Researcher: The target is a probable chorismate pyruvate-lyase from Pasteurellaceae.

Its sequence is: MLDMVKKYRTLLQSAVWQQGATALSSPERDWLLGEQSLTAKLKQHCNLFQVELLQQGWQNELFGNESAVLSADETYWLREVFLYGDQQRWIFARTVIPAQLCQQFPQLLALGNKPLGEFLFEQKFARGKLEWSKMGDLAARRSVFTVQDSGLLVCELFLDDFGYLS

The starting minibinder is: DHISKEEKAEIRAKAKALMKELRESGEPITEERLAKIFDEAAGGRKGPNVLFFTLKAFVKHLDEFTEEQKKAFFENMTKVYLRYLAELAQ

A model of the two together, with the target as the first chain:
């Protein structure tokens, strides 16, 4: 478990993020660039949707590719989860939230196993442009969600058991 | 609530010293212990801005903690902060 989570973090840390649909297959366009909430879409494709909280806490430093798209802050709230469909591990999700945004929305610190996407929709966060990356046999997407002048980053890595990319 | 430059400097200095003592003590990092040092650093102030500034002042010094200490700190200091916010809402 911990070795696999370290692998997923390393993949996201080294990811090269791209925009546009030209290099993607039809299923990849549907899942990596689809505007629907990923949580809502995953629930439509399984009978049992579950969230496993892997880690949350304050971090003072970001991955280089994360600092490139987020406003600078003194610290960040990090949240990493697995998302499961029908007891299969489908998504590794990593969310990075500047501390200033946690002051505006302290509920972010107390999500626990609750899906982040439902909170973002309820609070009317706007999704920025989706980016994608391919890393060996895996693919990921990310976007910055904004409210007022602040934003948080959501990265979603599609894992081996997720069968809808092909 | 407003926090003067002098009050910010005092909170930062207290948080730095308390975090060093916490890191070096070898004792468990509990919610009760973190609440006491949080209150000391904040100087008893309760406004939402001072609570958040105090939290950030502590978090600034986590890089020197072991991974086990960081985990205990994250879990317990977040509980302290959220509890204090809930008390403000009453």
């Amino acid at each position: 478990m911990l070795d696999m989570v370290k692998k997923y973090r390393t993949l996201l840390q080294s990811a090269v993020w791209q925009q546009g649909a030209t290099a993607l297959s039809s299923p990849e366009r549907d899942w990596l660039l689809g505007e629907q909430s990923l949580t809502a879409k995953l629930k439509q494709h399984c009978n049992l949707f579950q969230v496993e909280l892997l880690q949350q806490g304050w971090q003072n430093e970001l991955f280089g590719n994360e600092s490139a798209v987020l406003s600078a802050d003194e610290t960040y709230w990090l949240r990493e989860v697995f998302l499961y469909g029908d007891q299969q591990r489908w998504i590794f999700a990593r969310t990075v939230i500047p501390a200033q945004l946690c002051q505006q929305f302290p509920q972010l610190l107390a999500l626990g196993n609750k899906p982040l996407g439902e909170f973002l929709f309820e609070q009317k966060f706007a999704r920025g442009k989706l980016e994608w990356s391919k890393m060996g046999d895996l693919a990921a997407r990310r976007s910055v969600f904004t409210v007022q002048d602040s934003g948080l980053l959501v990265c979603e890595l599609f894992l081996d058991d997720f069968g809808y990319l092909s | 609530d407003h926090i003067s430059k002098e009050e910010k400097a005092e909170i930062r200095a207290k948080a730095k010293a308390l975090m060093k003592e916490l890191r070096e003590s070898g004792e468990p990092i509990t919610e009760e212990r973190l609440a006491k040092i949080f209150d000391e650093a904040a100087g008893g102030r309760k406004g939402p801005n001072v609570l958040f500034f105090t939290l950030k002042a502590f978090v600034k010094h986590l890089d020197e903690f072991t991974e086990e200490q960081k985990k205990a700190f994250f879990e317990n200091m977040t509980k302290v902060y959220l509890r204090y916010l809930a008390e403000l809402a009453q």

Modeller: All structures and binding effects here are computational predictions, not experimental measurements.

Researcher: Would F38L in the binder be a gain or a loss for binding?

Modeller: A predicted gain, so this mutant becomes the parent sequence. Position 38 is in helix 2, where neither phenylalanine nor leucine keeps contact with the target. The binder shifts, however: its L55 meets target T75, and its K56 and V59 pack against target E74. Binder V59, F74 and Y81 leave target W58, G57 and L109, respectively. The benefit is presumably indirect, perhaps through repacking within the binder.

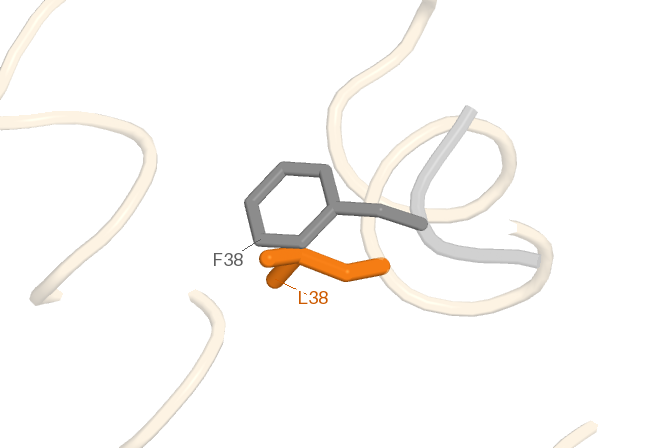
Binder mutation F38L, with the old side chain gray and the new one orange; target residues, blue in close-ups, are too distant to appear. Each close-up shows one of several predicted models, with close polar atoms joined by dashes; some don't hold up in repeat predictions, and the text doesn't count them.

Researcher: Does L82Y give the target a stronger partner than the parent sequence?

Modeller: No, a far weaker one is predicted. Leucine 82, in binder helix 4, rests against target W77. Tyrosine instead packs against target Q56 and hydrogen-bonds to it. A polar contact that competes with water may be poor compensation for the leucine's nonpolar fit.

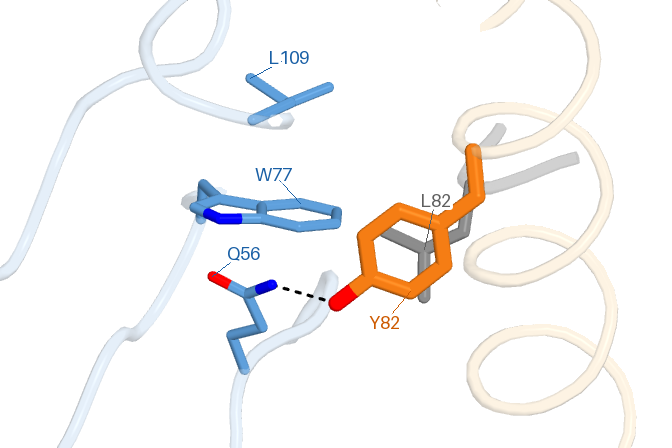
Binder mutation L82Y with target Q56, W77 and L109.

Researcher: How does L55P affect recognition of the target?

Modeller: Predicted recognition suffers badly. The leucine in binder helix 3 lies against target W58 and T75, whereas proline holds no lasting contact, although binder F52 picks up target P106. Proline also lacks the backbone NH that a helix uses for hydrogen bonding, so it may distort helix 3.

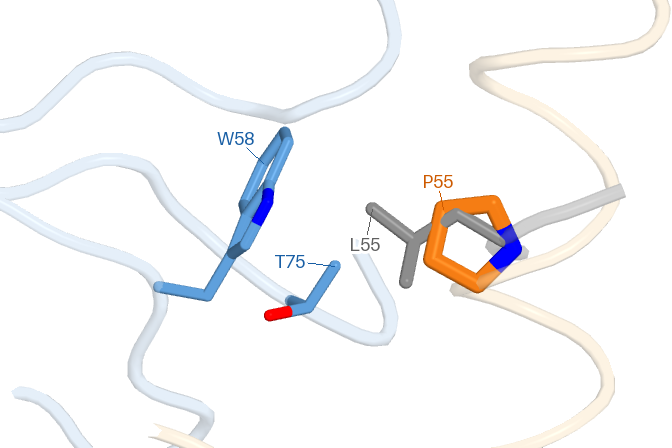
Binder mutation L55P with target W58 and T75.

Researcher: Is F74L a gain or a loss?

Modeller: A predicted loss. In helix 4, binder F74 covers target W58, Q59 and N60, while leucine touches G57 and W77 instead. The side chain stays hydrophobic, but its new packing apparently does not make up for what it gives up.

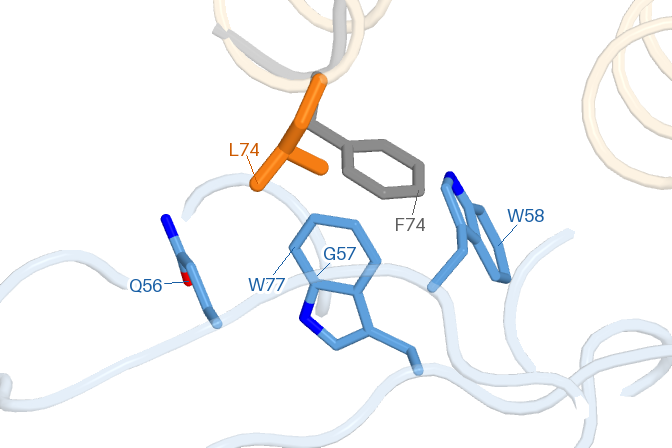
Binder mutation F74L with target Q56, G57, W58 and W77, the old binder laid onto the new pose.

Researcher: Could K56E together with L82R make a stronger partner?

Modeller: No, the prediction is a much weaker one. In the parent sequence, K56 on helix 3 forms a salt bridge with target D73 and packs against target E74 and A99, while L82 meets target W77. The mutant cannot be placed reliably, so its contacts are unknown. Glutamate could repel the acidic patch, and arginine puts charge at a nonpolar contact, but their effects cannot be separated.

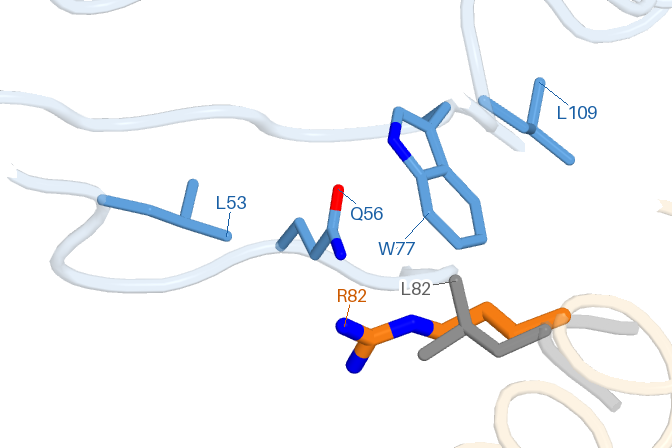
Binder mutation L82R with target L53, Q56, W77 and L109, the mutant laid onto the earlier pose.

Researcher: What happens to recognition with F74V and L82A?

Modeller: It is predicted to fall sharply. Binder F74 normally lies along target W58, Q59 and N60, and binder L82 against target W77. Both replacements are smaller and may leave helix 4 poorly packed, but the mutant's position is too uncertain to confirm that or to blame either mutation.

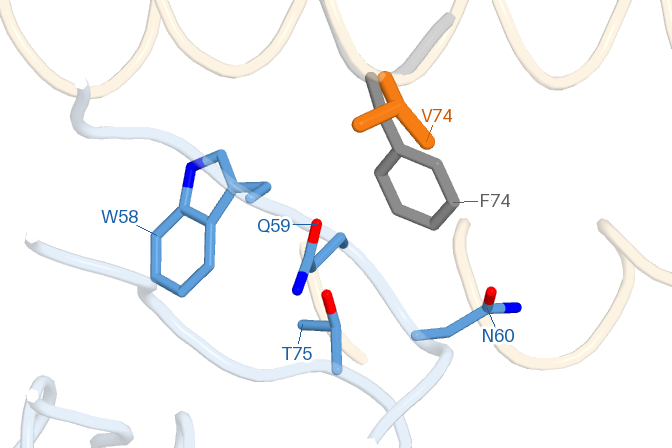
Binder mutation F74V with target W58, Q59, N60 and T75, the mutant laid onto the earlier pose.

Researcher: Would binding gain or lose from K56M with T78P?

Modeller: It is expected to lose. Methionine 56 touches target W58 but gives up the salt bridge to D73. In helix 4, threonine 78 packs against target G57 and W77 and hydrogen-bonds to the W58 backbone, whereas proline meets target L109. The binder moves, and its L55 leaves target W58 and T75, though its V59 and F74 find new packing. Lost polar contacts and a strained helix could both contribute.

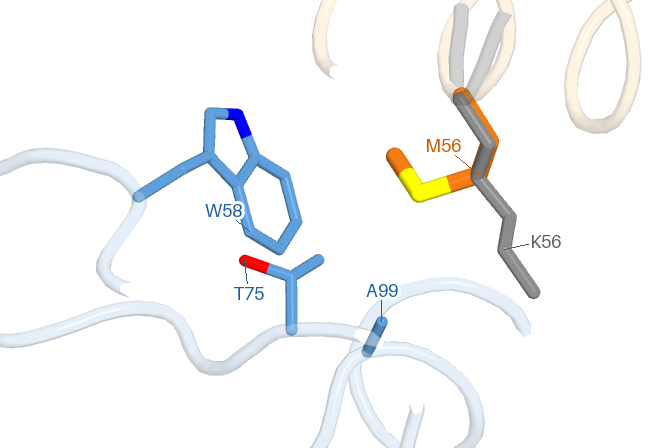
Binder mutation K56M with target W58, T75 and A99, the old binder laid onto the new pose.

Researcher: Do A17E and F74N give the target a stronger partner?

Modeller: Yes, a far stronger one by prediction, and both join F38L in the parent sequence. Position 17, in helix 1, has no persistent target contact before or after. Asparagine 74 trades phenylalanine's packing along target W58, Q59 and N60 for contact with G57 and a hydrogen bond to the W58 backbone. A small amide plausibly suits the accessible backbone of this strand.

The pose changes too. Binder V59 packs against target W58 and bonds through its backbone to target N60, which binder D63 also touches. Binder L55 leaves target T75, and binder K56 and V59 stop packing against target E74. F74N looks the likelier cause, but no mutant isolates it.

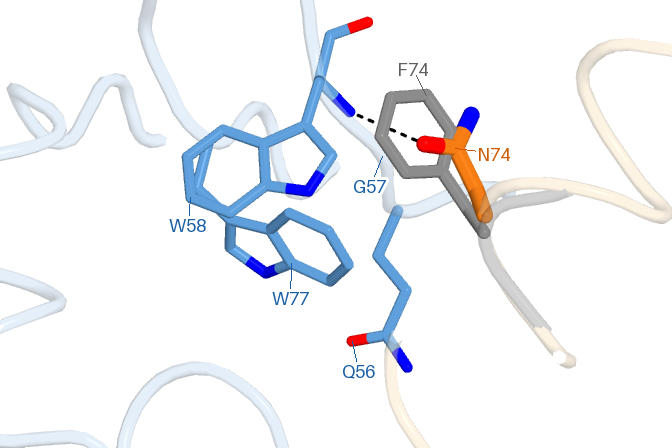
Binder mutation F74N with target Q56, G57, W58 and W77, the old binder laid onto the new pose.

Researcher: Could you help me understand what Y81Q does to recognition?

Modeller: Modelled recognition suffers greatly. In the current parent sequence, Y81 on helix 4 leans on target L109. Glutamine instead hydrogen-bonds to target W58 and touches W77. Other contacts rearrange: binder F52 swaps target A99 for C102 and L109, while binder L55 and L82 lose target W58 and P106, respectively. The aromatic ring may help seat both helices by covering the target leucine.

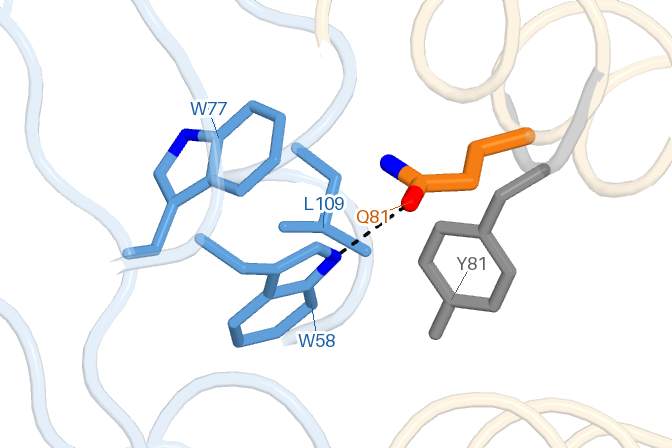
Binder mutation Y81Q with target W58, W77 and L109, the old binder laid onto the new pose.

Researcher: Are L55F and L85M together a gain or a loss?

Modeller: A computed loss. Phenylalanine 55 still touches target W58, as leucine does. Methionine 85, in helix 4, does not keep the leucine's contact with target P106, and binder D63 comes away from target N60. Uncovering the proline may be the cost, though a poorer fit of the bulkier residue at 55 is also possible.

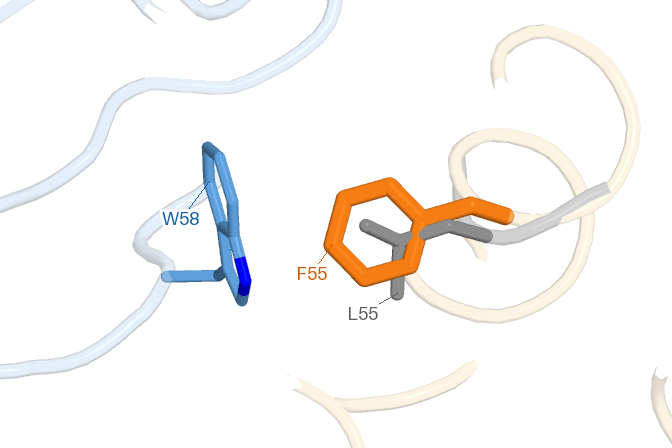
Binder mutation L55F with target W58.

Researcher: Is the mutant with L82E and L85K a stronger partner than the parent sequence?

Modeller: No, it is predicted to be far weaker. Both binder leucines sit against target P106, and L82 also reaches target A110. Glutamate 82 keeps only A110, while lysine 85 still touches P106. Much of the contact survives, so the likely problem is chemical: charged groups are costly to draw out of water against proline and alanine.

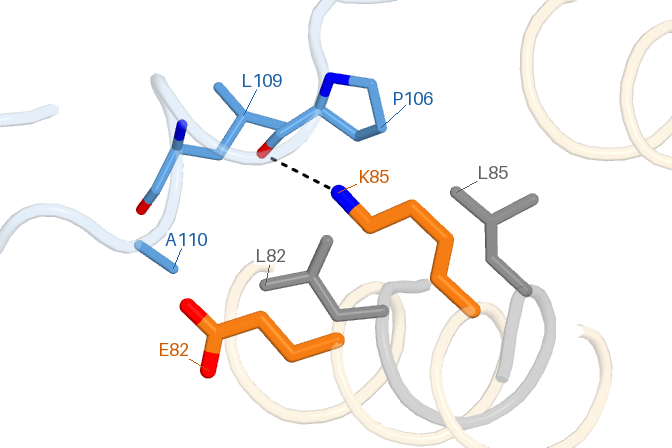
Binder mutations L82E and L85K with target P106, L109 and A110.

Researcher: How does recognition respond to L82M with A86R?

Modeller: It looks essentially the same in the predictions, and the parent sequence stays. Methionine 82 retains target P106 but not A110. Binder position 86, further along helix 4, makes no consistent contact as alanine or arginine. A flexible nonpolar chain seems an adequate substitute at 82, and the added charge probably remains in water.

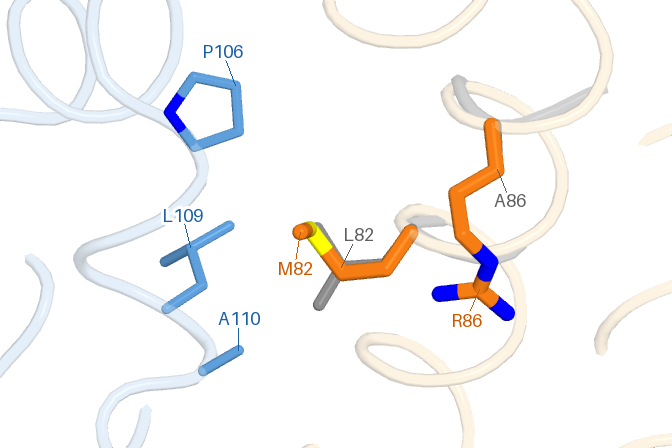
Binder mutations L82M and A86R with target P106, L109 and A110.

Researcher: Would T78Q with L85F be a gain or a loss?

Modeller: A large predicted loss. Binder T78 now rests against target L109. Glutamine there hydrogen-bonds to target Q56 and the L109 backbone, and touches W77. Phenylalanine 85 keeps the leucine's contact with target P106, but binder L82 loses its own. The larger side chains may crowd this face of helix 4 despite the added hydrogen bonds, though neither can be singled out.

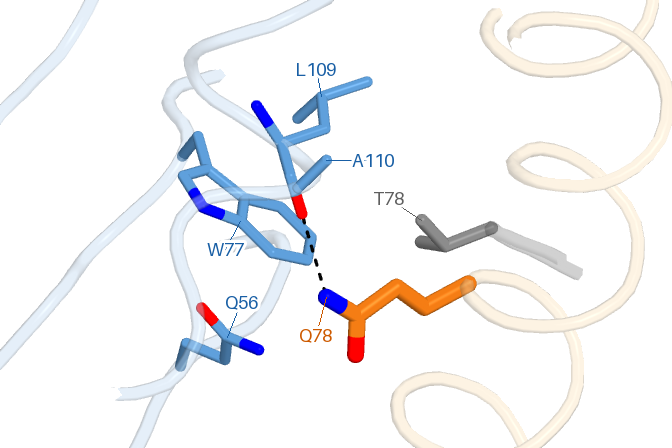
Binder mutation T78Q with target Q56, W77, L109 and A110.

Researcher: Does combining V59S and N74L make a stronger partner?

Modeller: No, a much weaker one is expected. Binder V59, in helix 3, packs against target W58 and T75, with its backbone bonded to N60. Binder N74 touches target G57 and bonds to the W58 backbone. No dependable arrangement emerges for the mutant, so the explanation is an inference: serine offers less nonpolar surface, and leucine's side chain cannot hydrogen-bond.

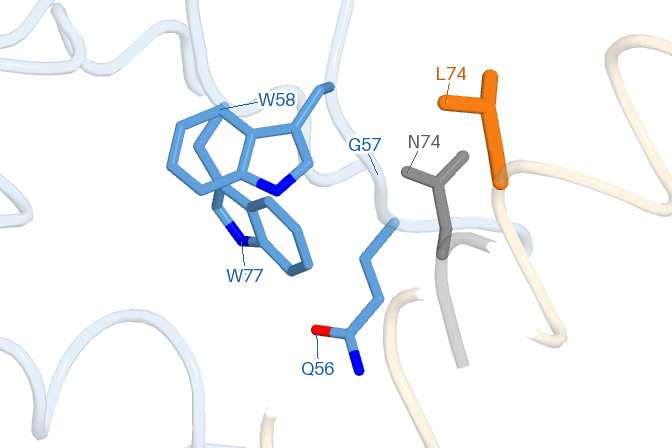
Binder mutation N74L with target Q56, G57, W58 and W77.

Researcher: What is the effect of L62E on recognition?

Modeller: Predicted recognition is about the same, so the mutation is not carried forward. Leucine 62, in helix 3, only grazes target W58, while glutamate packs against it. Binder T78 gains target W77, and binder D63 loses target N60. This position may tolerate charge because it lies at the rim of the interface.

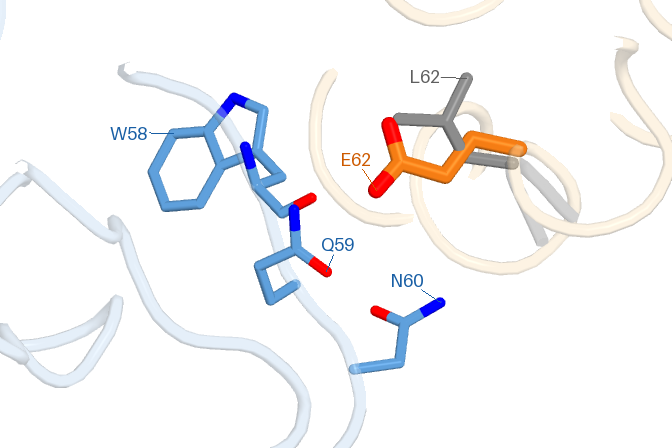
Binder mutation L62E with target W58, Q59 and N60.

Researcher: Is L82Y with L85A a gain or a loss for binding?

Modeller: A heavy loss is predicted. Like the leucines they replace, tyrosine 82 touches target P106 and A110, and alanine 85 touches P106, so the contacts alone do not explain it. Tyrosine may fit poorly, as its earlier result alone suggests, and alanine may cover less of the proline.

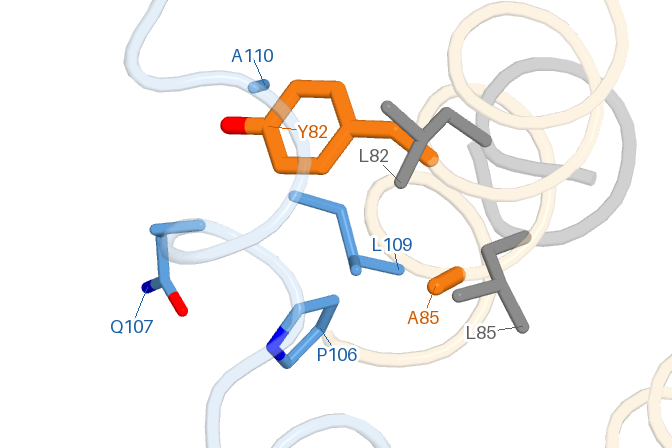
Binder mutations L82Y and L85A with target P106, Q107, L109 and A110.

Researcher: Which design ranks best overall?

Modeller: The one carrying A17E, F38L and F74N. It is predicted to bind far better than the start, and its interface is modelled with confidence.

Its sequence is: DHISKEEKAEIRAKAKELMKELRESGEPITEERLAKILDEAAGGRKGPNVLFFTLKAFVKHLDEFTEEQKKAFNENMTKVYLRYLAELAQ

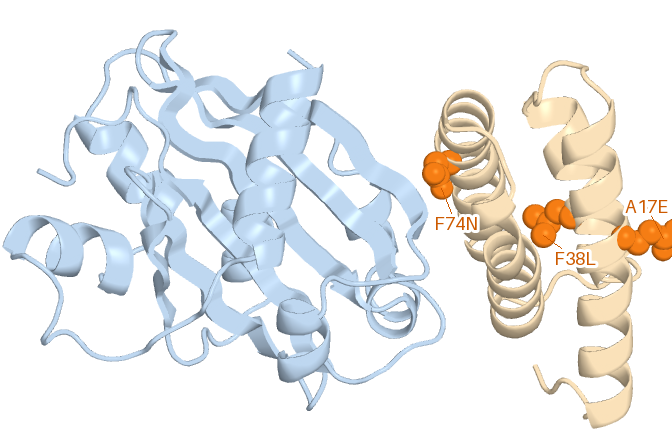
The whole final complex, with the target pale blue, the binder pale orange and the side chains from A17E, F38L and F74N as orange spheres.

Researcher: What does this target want from a binder?

Modeller: The predictions favor nonpolar packing from helices 3 and 4, with well-placed polar contacts. On helix 3, that means aliphatic L55 and V59 against target W58, and positive K56 pairing with target E74. Binder N49 bonds to target Q103, and binder F52 covers target A99 and Q103, though neither is varied here.

On helix 4, they favor asparagine at 74 reaching the target W58 backbone, seen only alongside A17E. They also favor compact T78 and aromatic Y81 against target L109, and leucines at 82 and 85 over target P106, with methionine tolerated at 82. Away from the interface, leucine is preferred to phenylalanine at binder position 38.

They disfavor proline in the binding helices, charge facing target P106, tyrosine at binder position 82, and exchanging the packing at binder positions 78, 81 or 82 for extra hydrogen bonds.